User: The target is a bacterial acetyltransferase: MSEPTITDVPEQHRYEISVDGVRAGLAAYHDSGDQRDFHHTEIDKAFGGQGLASKLIAYALADTKAAGKQIVPSCSFVEAYVAKHPEYAAQ

The starting nanobody, numbered sequentially rather than by an antibody scheme, is: QVQLVESGGGLVQAGGSLRLSCAASGFTVEGVSSRWYRQAPGKEREWVAAITGLDDDAYYADSVKGRFTISRDNAKNTVYLQMNSLKPEDTAVYYCNVFKRDSSGRWRYYWGQGTQVTVSA

Computed backbone of the complex, before any changes:
């Protein structure tokens, strides 16, 4: 089994995670200036239980921080992730 | 005007307990991601605990897991940190912090002024 592939799809305002060429999930965002609001995270049930949501969000938040944008965790999964990974929260 | 005011700090012997309060004014704490940080003299500020706004789930730094409990009381518009089994290394100024949208729609972090906790051997 291949490792998951994660890509930013800015035309669709989301990060996508795929396994063996099949899209397994997404992290939708809305940009407002230098703030990126992650308002929806979704993993298809067929791919559940494999840690894909955590991999997707880990990539998306690191990419967002590298782009110099502040992370706004408006969905419950991203809020929980940021709570557990304080490097993405207040300085 | 948004304000956070911490209270409940003080001097306590090792093994003792304290409850810190973070009273909010100018907004309601319901639905707002809230955190506690602490800073010991000569050290960087460190995260202690968080409570999520959407699900009220609590998370803790490893050094305080099982000893500290974060909670929110919406009726009193207050976030709490219950600190049990205190150790001298818990000595620090404790700050509460929220992340919320300001009047212009921009998301900002807001901080209290802190409350001193001193744990004697």
């Amino acid at each position: 089994m291949s490792e998951p592939t994660i890509t930013d799809v800015p035309e669709q305002h989301r990060y996508e995670i795929s396994v063996d060429g099949v899209r397994a999930g997404l992290a939708a965002y809305h940009d407002s200036g230098d703030q990126r609001d992650f308002h929806h995270t979704e993993i298809d049930k067929a791919f559940g239980g494999q840690g894909l949501a955590s991999k997707l969000i880990a990539y998306a938040l690191a990419d967002t921080k590298a782009a110099g944008k502040q992370i706004v965790p408006s969905c419950s999964f991203v809020e929980a992730y940021v709570a557990k990974h304080p490097e993405y929260a207040a300085q | 005007q948004v304000q956070l005011v911490e209270s409940g700090g003080g001097l306590v012997q090792a093994g003792g307990s304290l409850r810190l309060s973070c009273a909010a004014s100018g907004f309601t704490v319901e639905g707002v991601s809230s955190r506690w940080y602490r800073q010991a003299p000569g050290k960087e500020r460190e995260w202690v605990a968080a409570i999520t706004g959407l699900d009220d789930d609590a998370y803790y730094a490893d050094s305080v897991k099982g000893r500290f409990t974060i909670s929110r009381d919406n009726a009193k518009n207050t976030v709490y940190l219950q600190m049990n089994s205190l150790k001298p290394e818990d000595t620090a100024v404790y700050y509460c912090n929220v992340f919320k949208r300001d009047s212009s729609g921009r998301w900002r972090y807001y901080w209290g002024q802190g409350t001193q906790v001193t744990v004697s051997a």

Model: All structures and binding outcomes here are predictions, with no experiment behind them.

User: What does S33T/G53S do in the first round?

Model: It is strongly disfavored by the calculation. T33 in CDR1 and S53 in CDR2 each add a hydrogen bond to target E79, but binder L54 loses its backbone bond to E79 and its packing against target C75. The new bonds may come at the expense of the loop's fit. The starting design remains the template.

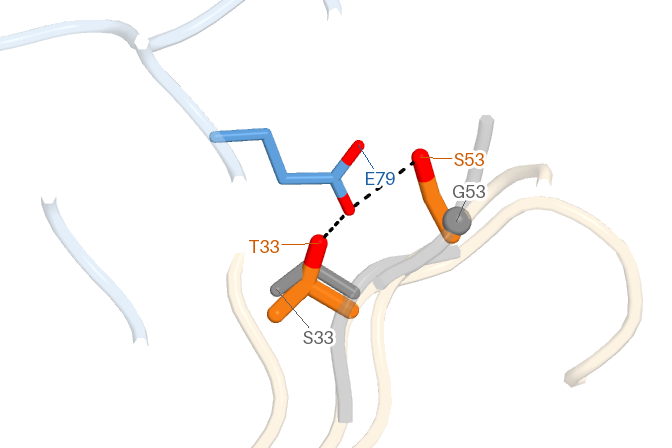
S33T/G53S near target E79, with old side chains gray, new ones orange and target residues blue. In every panel, a dashed line is a polar contact in that particular model; only those that persist from model to model count as bonds in the text.

User: And G53S/R108E?

Model: This is predicted to be highly deleterious. CDR3 position 108 has no steady target contact with either side chain. S53 again adds a bond to target E79, while binder L54 loses its hold on C75 and S76 and its backbone bond, suggesting that serine displaces its neighbor.

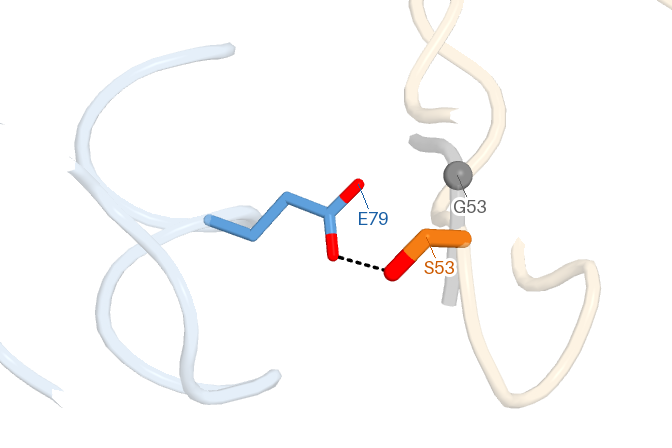
G53S beside target E79.

User: What about V32S/W107Y?

Model: It is computed to be unfavorable. CDR1 position 32 stays off the target, and Y107 in CDR3 keeps tryptophan's backbone bond to target Q35 and contact with V72. Elsewhere, binder S33 and Y37 gain contacts, while Y59 loses target A83 and F99 loses target Q70. These mixed changes offer no clear cause.

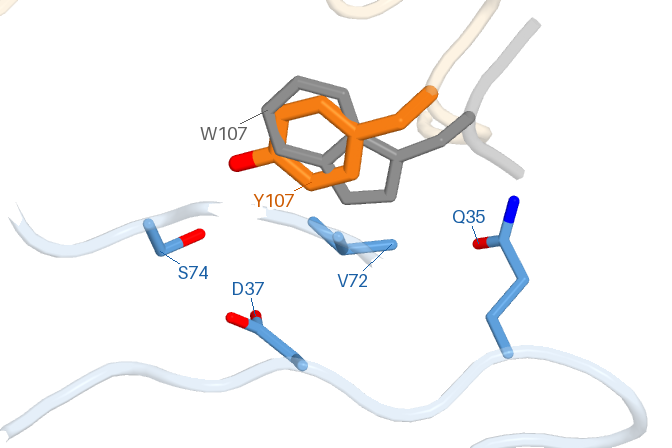
W107Y with target Q35, D37, V72 and S74.

User: How does L54F/R106I fare?

Model: By the model, it is much less likely to bind, and no reliable pose emerges. In the template, L54 lies against target C75, S76 and E79, and R106 in CDR3 forms a salt bridge with target D34. Phenylalanine may be too bulky, and isoleucine cannot pair with an acid.

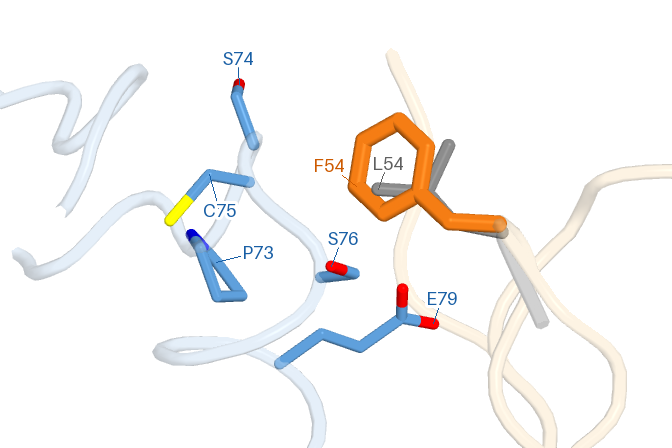
L54F with target C75, S76 and E79.

User: What happens with R35E/G53H?

Model: The pair is predicted to destabilize the complex greatly, leaving its geometry uncertain. R35 in CDR1 normally touches target A89, and the G53 backbone bonds to target E79. Either the charge reversal or a ring crowding the glycine site could be responsible.

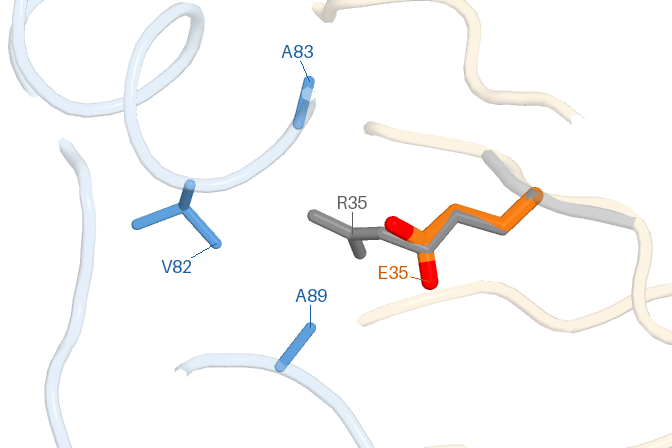
R35E laid onto the earlier design's pose, near target V82, A83 and A89.

User: And T52D/L54G?

Model: The calculation strongly disfavors it and cannot place the binder with confidence. Both original CDR2 residues rest against target E79. Aspartate would bring like charges together, while glycine removes leucine's packing surface entirely.

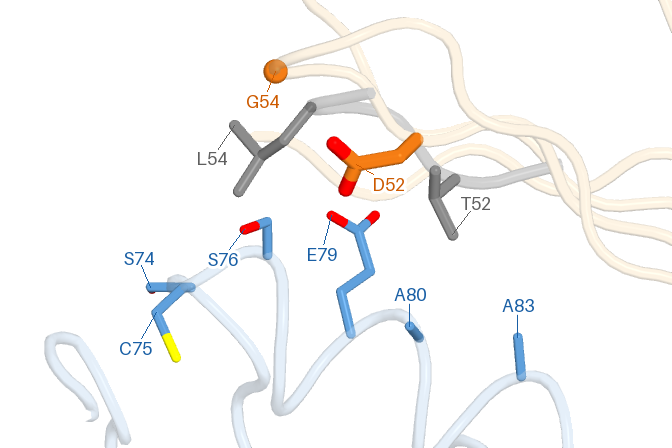
T52D/L54G with target C75, S76, E79 and A83.

User: What does T52Y/G53R give?

Model: It is computed to be very unfavorable, with no dependable pose. Arginine could in principle pair with target E79, but the template already meets that residue with a small threonine and a glycine backbone. Two large side chains probably do not fit.

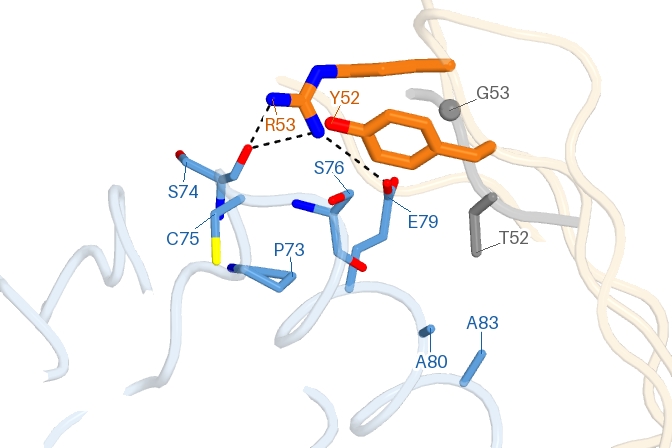
T52Y/G53R with target S76, E79, A80 and A83.

User: How about F99S/Y109I?

Model: It is predicted to be beneficial and becomes the template. In CDR3, S99 gives up phenylalanine's contacts with target Q70, V72 and P73, and I109 touches target A90 and Q91 where tyrosine touched A89 and A90. Meanwhile, binder R101 gains a salt bridge to target D37, and W107 reaches target P73. Removing bulk may let the loop settle better, though neither mutation can be credited alone.

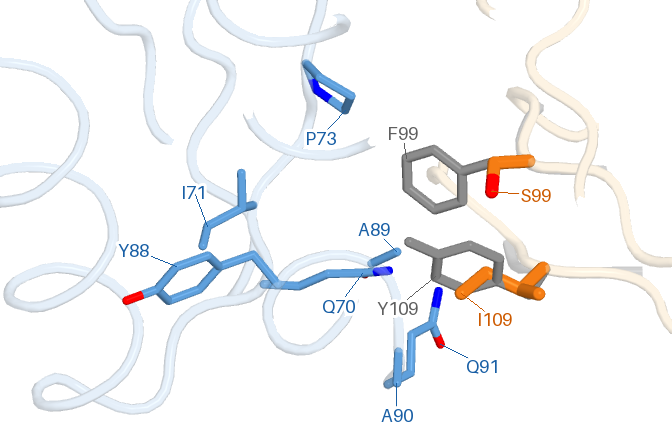
F99S/Y109I with target Q70, P73, A89, A90 and Q91.

User: What does L54P/W107Y do to that template?

Model: It makes binding much less likely, by the model. Proline has no amide hydrogen, and P54 loses the backbone bond to target E79, along with packing against C75 and S76. Y107 retains most of tryptophan's contacts but drops a backbone bond to target Q91 present in this template.

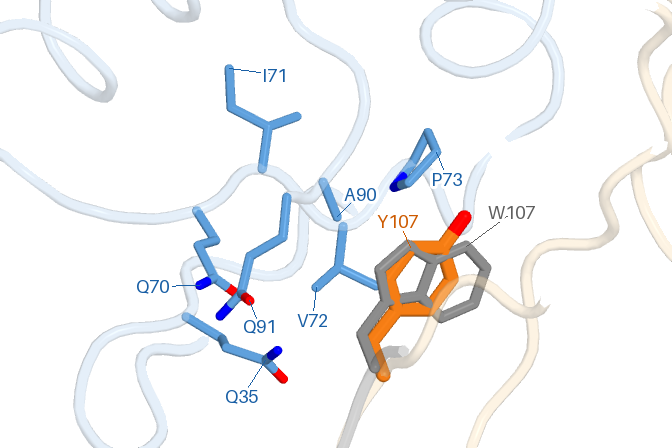
W107Y with target Q35, V72, P73 and Q91.

User: And R35Y/T52F?

Model: It is predicted to be strongly deleterious, and no trustworthy pose is found. Aromatic rings replace the arginine touching target A89 and the threonine touching target E79, and may be too broad for those spaces.

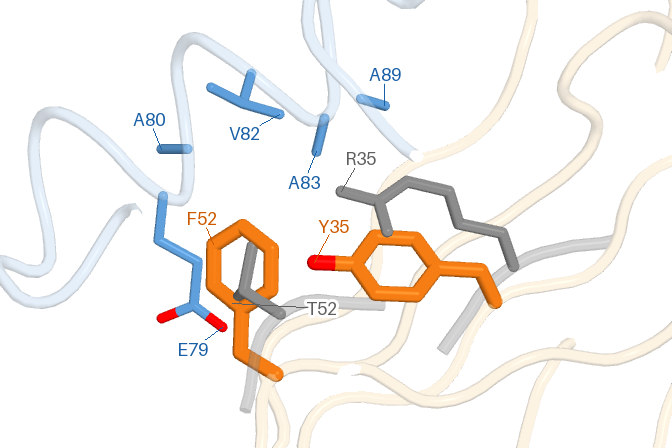
R35Y/T52F with target E79, A83 and A89.

User: What about S33H/Y59R?

Model: This is heavily disfavored by the calculation, with the binding mode unresolved. Binder S33 only grazes target E79, while Y59 in CDR2 covers A80, A83 and K84 on the target helix. Histidine may crowd the first site, and arginine would put positive charge near that lysine.

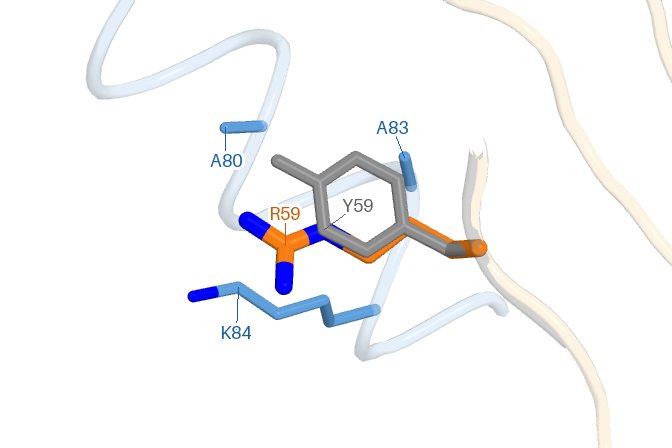
Y59R laid onto the earlier design's pose, near target A80, A83 and K84.

User: How does W107Y/I109Y come out?

Model: It is predicted to stabilize the complex, and both mutations are carried forward. The restored Y109 returns to target A89 and A90 from isoleucine's A90 and Q91. Y107 loses the backbone bond to target Q91 but keeps the one to Q35 and the packing against V72 and P73. Since W107Y also appears in two disfavored pairs, its own contribution is uncertain.

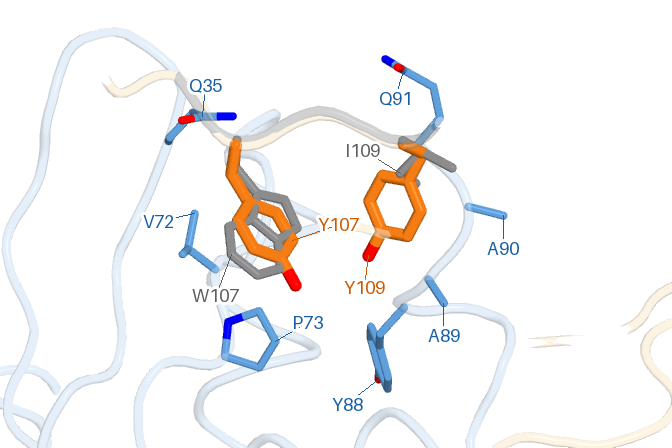
W107Y/I109Y with target Q35, V72, P73, A89 and A90.

User: From there, what does G53S/S99F do?

Model: It is computed to be highly unfavorable and yields no convincing pose. It adds a side chain where the glycine backbone meets target E79 and returns a ring to position 99, where serine has no steady contact. Either loop could be disturbed.

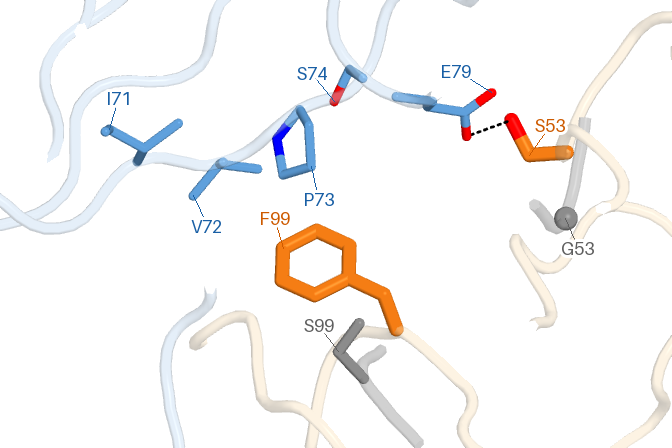
G53S/S99F with target V72, P73 and E79.

User: And S33T/S99F?

Model: That design is also far less likely to bind, by the model, which cannot settle on a placement. In this template S33 already hydrogen-bonds to target E79, so threonine's extra methyl may only add crowding. Its effect cannot be separated from phenylalanine's.

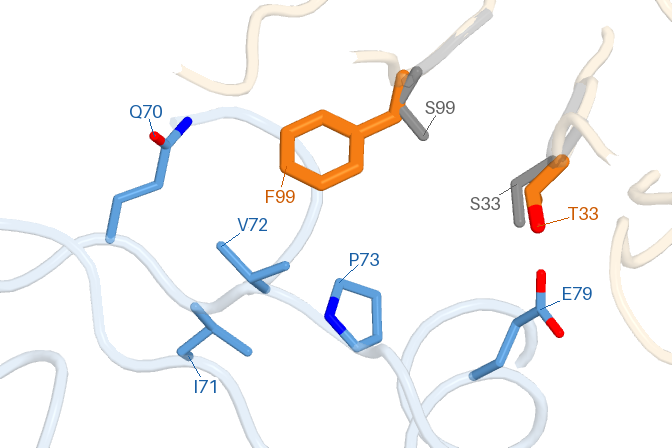
S33T/S99F with target Q70, V72, P73 and E79.

User: What about S99F/R108E?

Model: The calculation strongly disfavors it. F99 regains target Q70, V72 and P73, but binder R101 loses its salt bridge to target D37, and Y107 loses target P73. This mirrors round eight and suggests that the ring competes with more useful contacts. E108 stays off the target, though its charge could still matter.

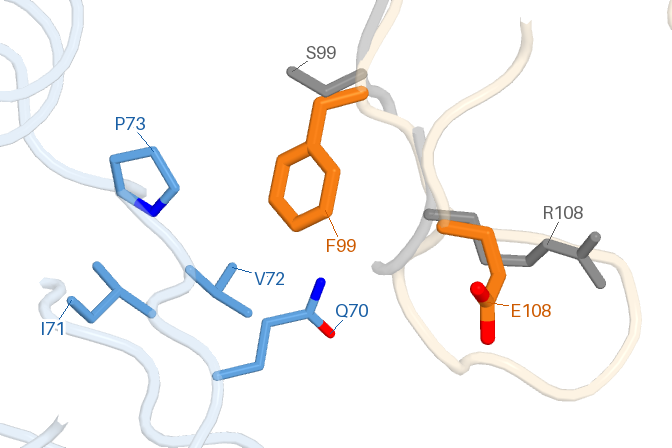
S99F/R108E with target Q70, I71, V72 and P73.

User: How does S33T/G53S behave on the current template?

Model: It is again predicted to be very deleterious. T33 keeps serine's hydrogen bond to target E79, and S53 adds another. No contact is lost this time, so the contacts do not explain the result, and displacement of L54 cannot be the whole story for G53S.

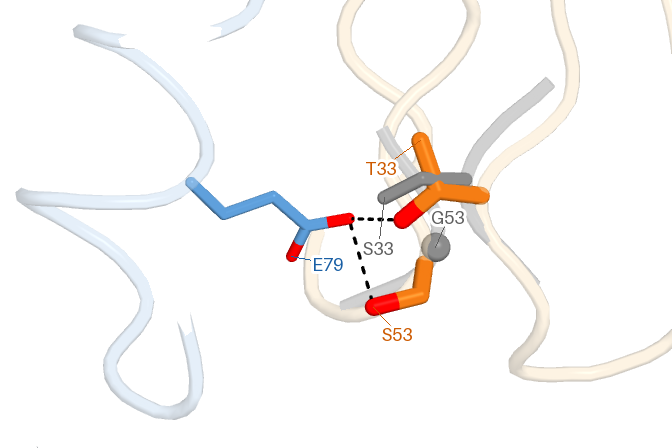
S33T/G53S beside target E79.

User: What does T52P/D55L do?

Model: It is predicted to destabilize the complex. P52 touches target A83 as well as E79, and L55 rests against target S76, which aspartate only brushed. However, binder L54 loses target C75, so the added packing may come with a less suitable CDR2 shape.

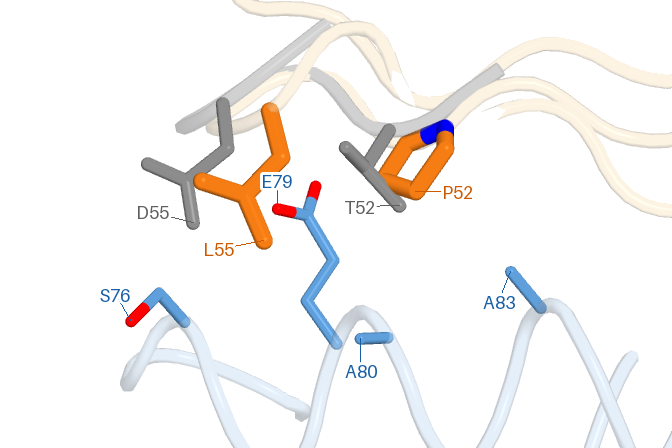
T52P/D55L with target S76, E79, A80 and A83.

User: And T52S/L54V?

Model: It is computed to be strongly unfavorable. S52 trades packing against target E79 for a hydrogen bond, and the shorter V54 loses target C75 and the backbone bond to E79. Binder Y59 also slips off target A80. Even modest trimming seems to loosen this patch.

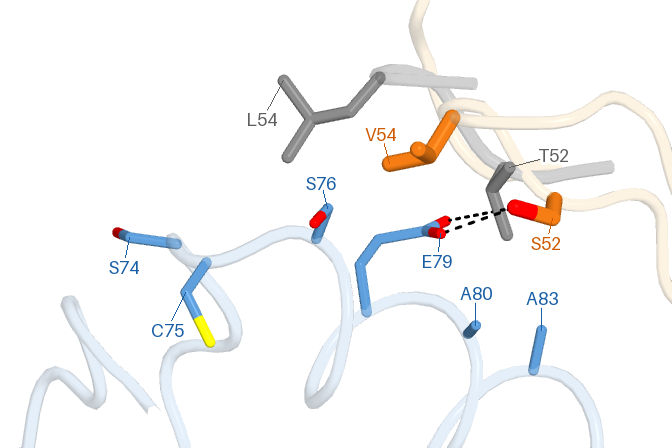
T52S/L54V with target C75, S76, E79 and A80.

User: What happens with T52G/Y107L?

Model: Binding becomes much less likely, by the model, and no reliable pose remains. Glycine removes the side chain resting on target E79, and leucine may cover target V72 and P73 less well than an aromatic ring. The template is unchanged.

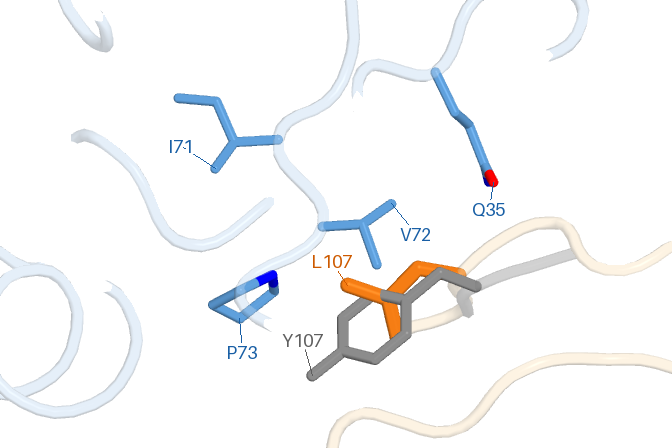
Y107L with target Q35, I71, V72 and P73.

User: Which design is best overall?

Model: The template from round twelve, which differs from the start by F99S/W107Y, since position 109 has returned to tyrosine. The calculation strongly favors it over the starting design and is confident in its interface.

Its sequence is: QVQLVESGGGLVQAGGSLRLSCAASGFTVEGVSSRWYRQAPGKEREWVAAITGLDDDAYYADSVKGRFTISRDNAKNTVYLQMNSLKPEDTAVYYCNVSKRDSSGRYRYYWGQGTQVTVSA

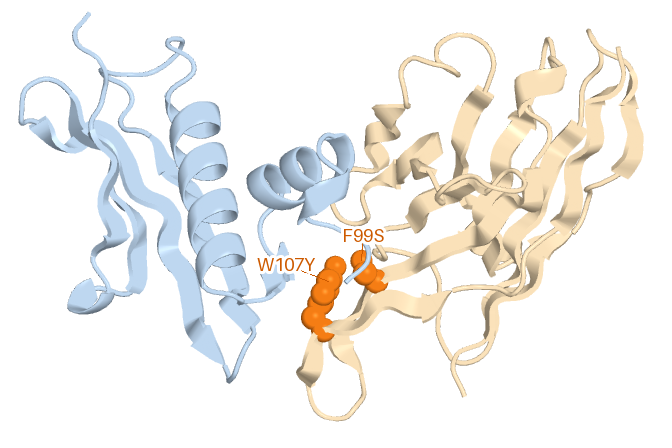
The final complex, with the target pale blue, the binder pale orange and the F99S/W107Y side chains as orange spheres.

User: What does this target want from a binder?

Model: The predictions favor a close CDR2 fit around target E79: a compact threonine at binder position 52, glycine at 53, and leucine at 54 to reach target C75 and S76 while its backbone bonds to E79. Binder S33 adds a hydrogen bond there, Y59 covers the target helix at A80, A83 and K84, and R35 and framework W47 meet target A89 and P86, respectively.

In CDR3, they favor a small serine at 99, arginines at 101 and 106 to pair with target D37 and D34, an aromatic ring at 107 over target V72 and P73, and tyrosine at 109 against target A89 and A90.

They argue against enlarging, trimming or charging positions 52 to 54, introducing proline there, or restoring F99. Extra hydrogen bonds to target E79 do not in themselves improve predicted binding. Because every mutation comes in a pair, these preferences for single positions remain inferences.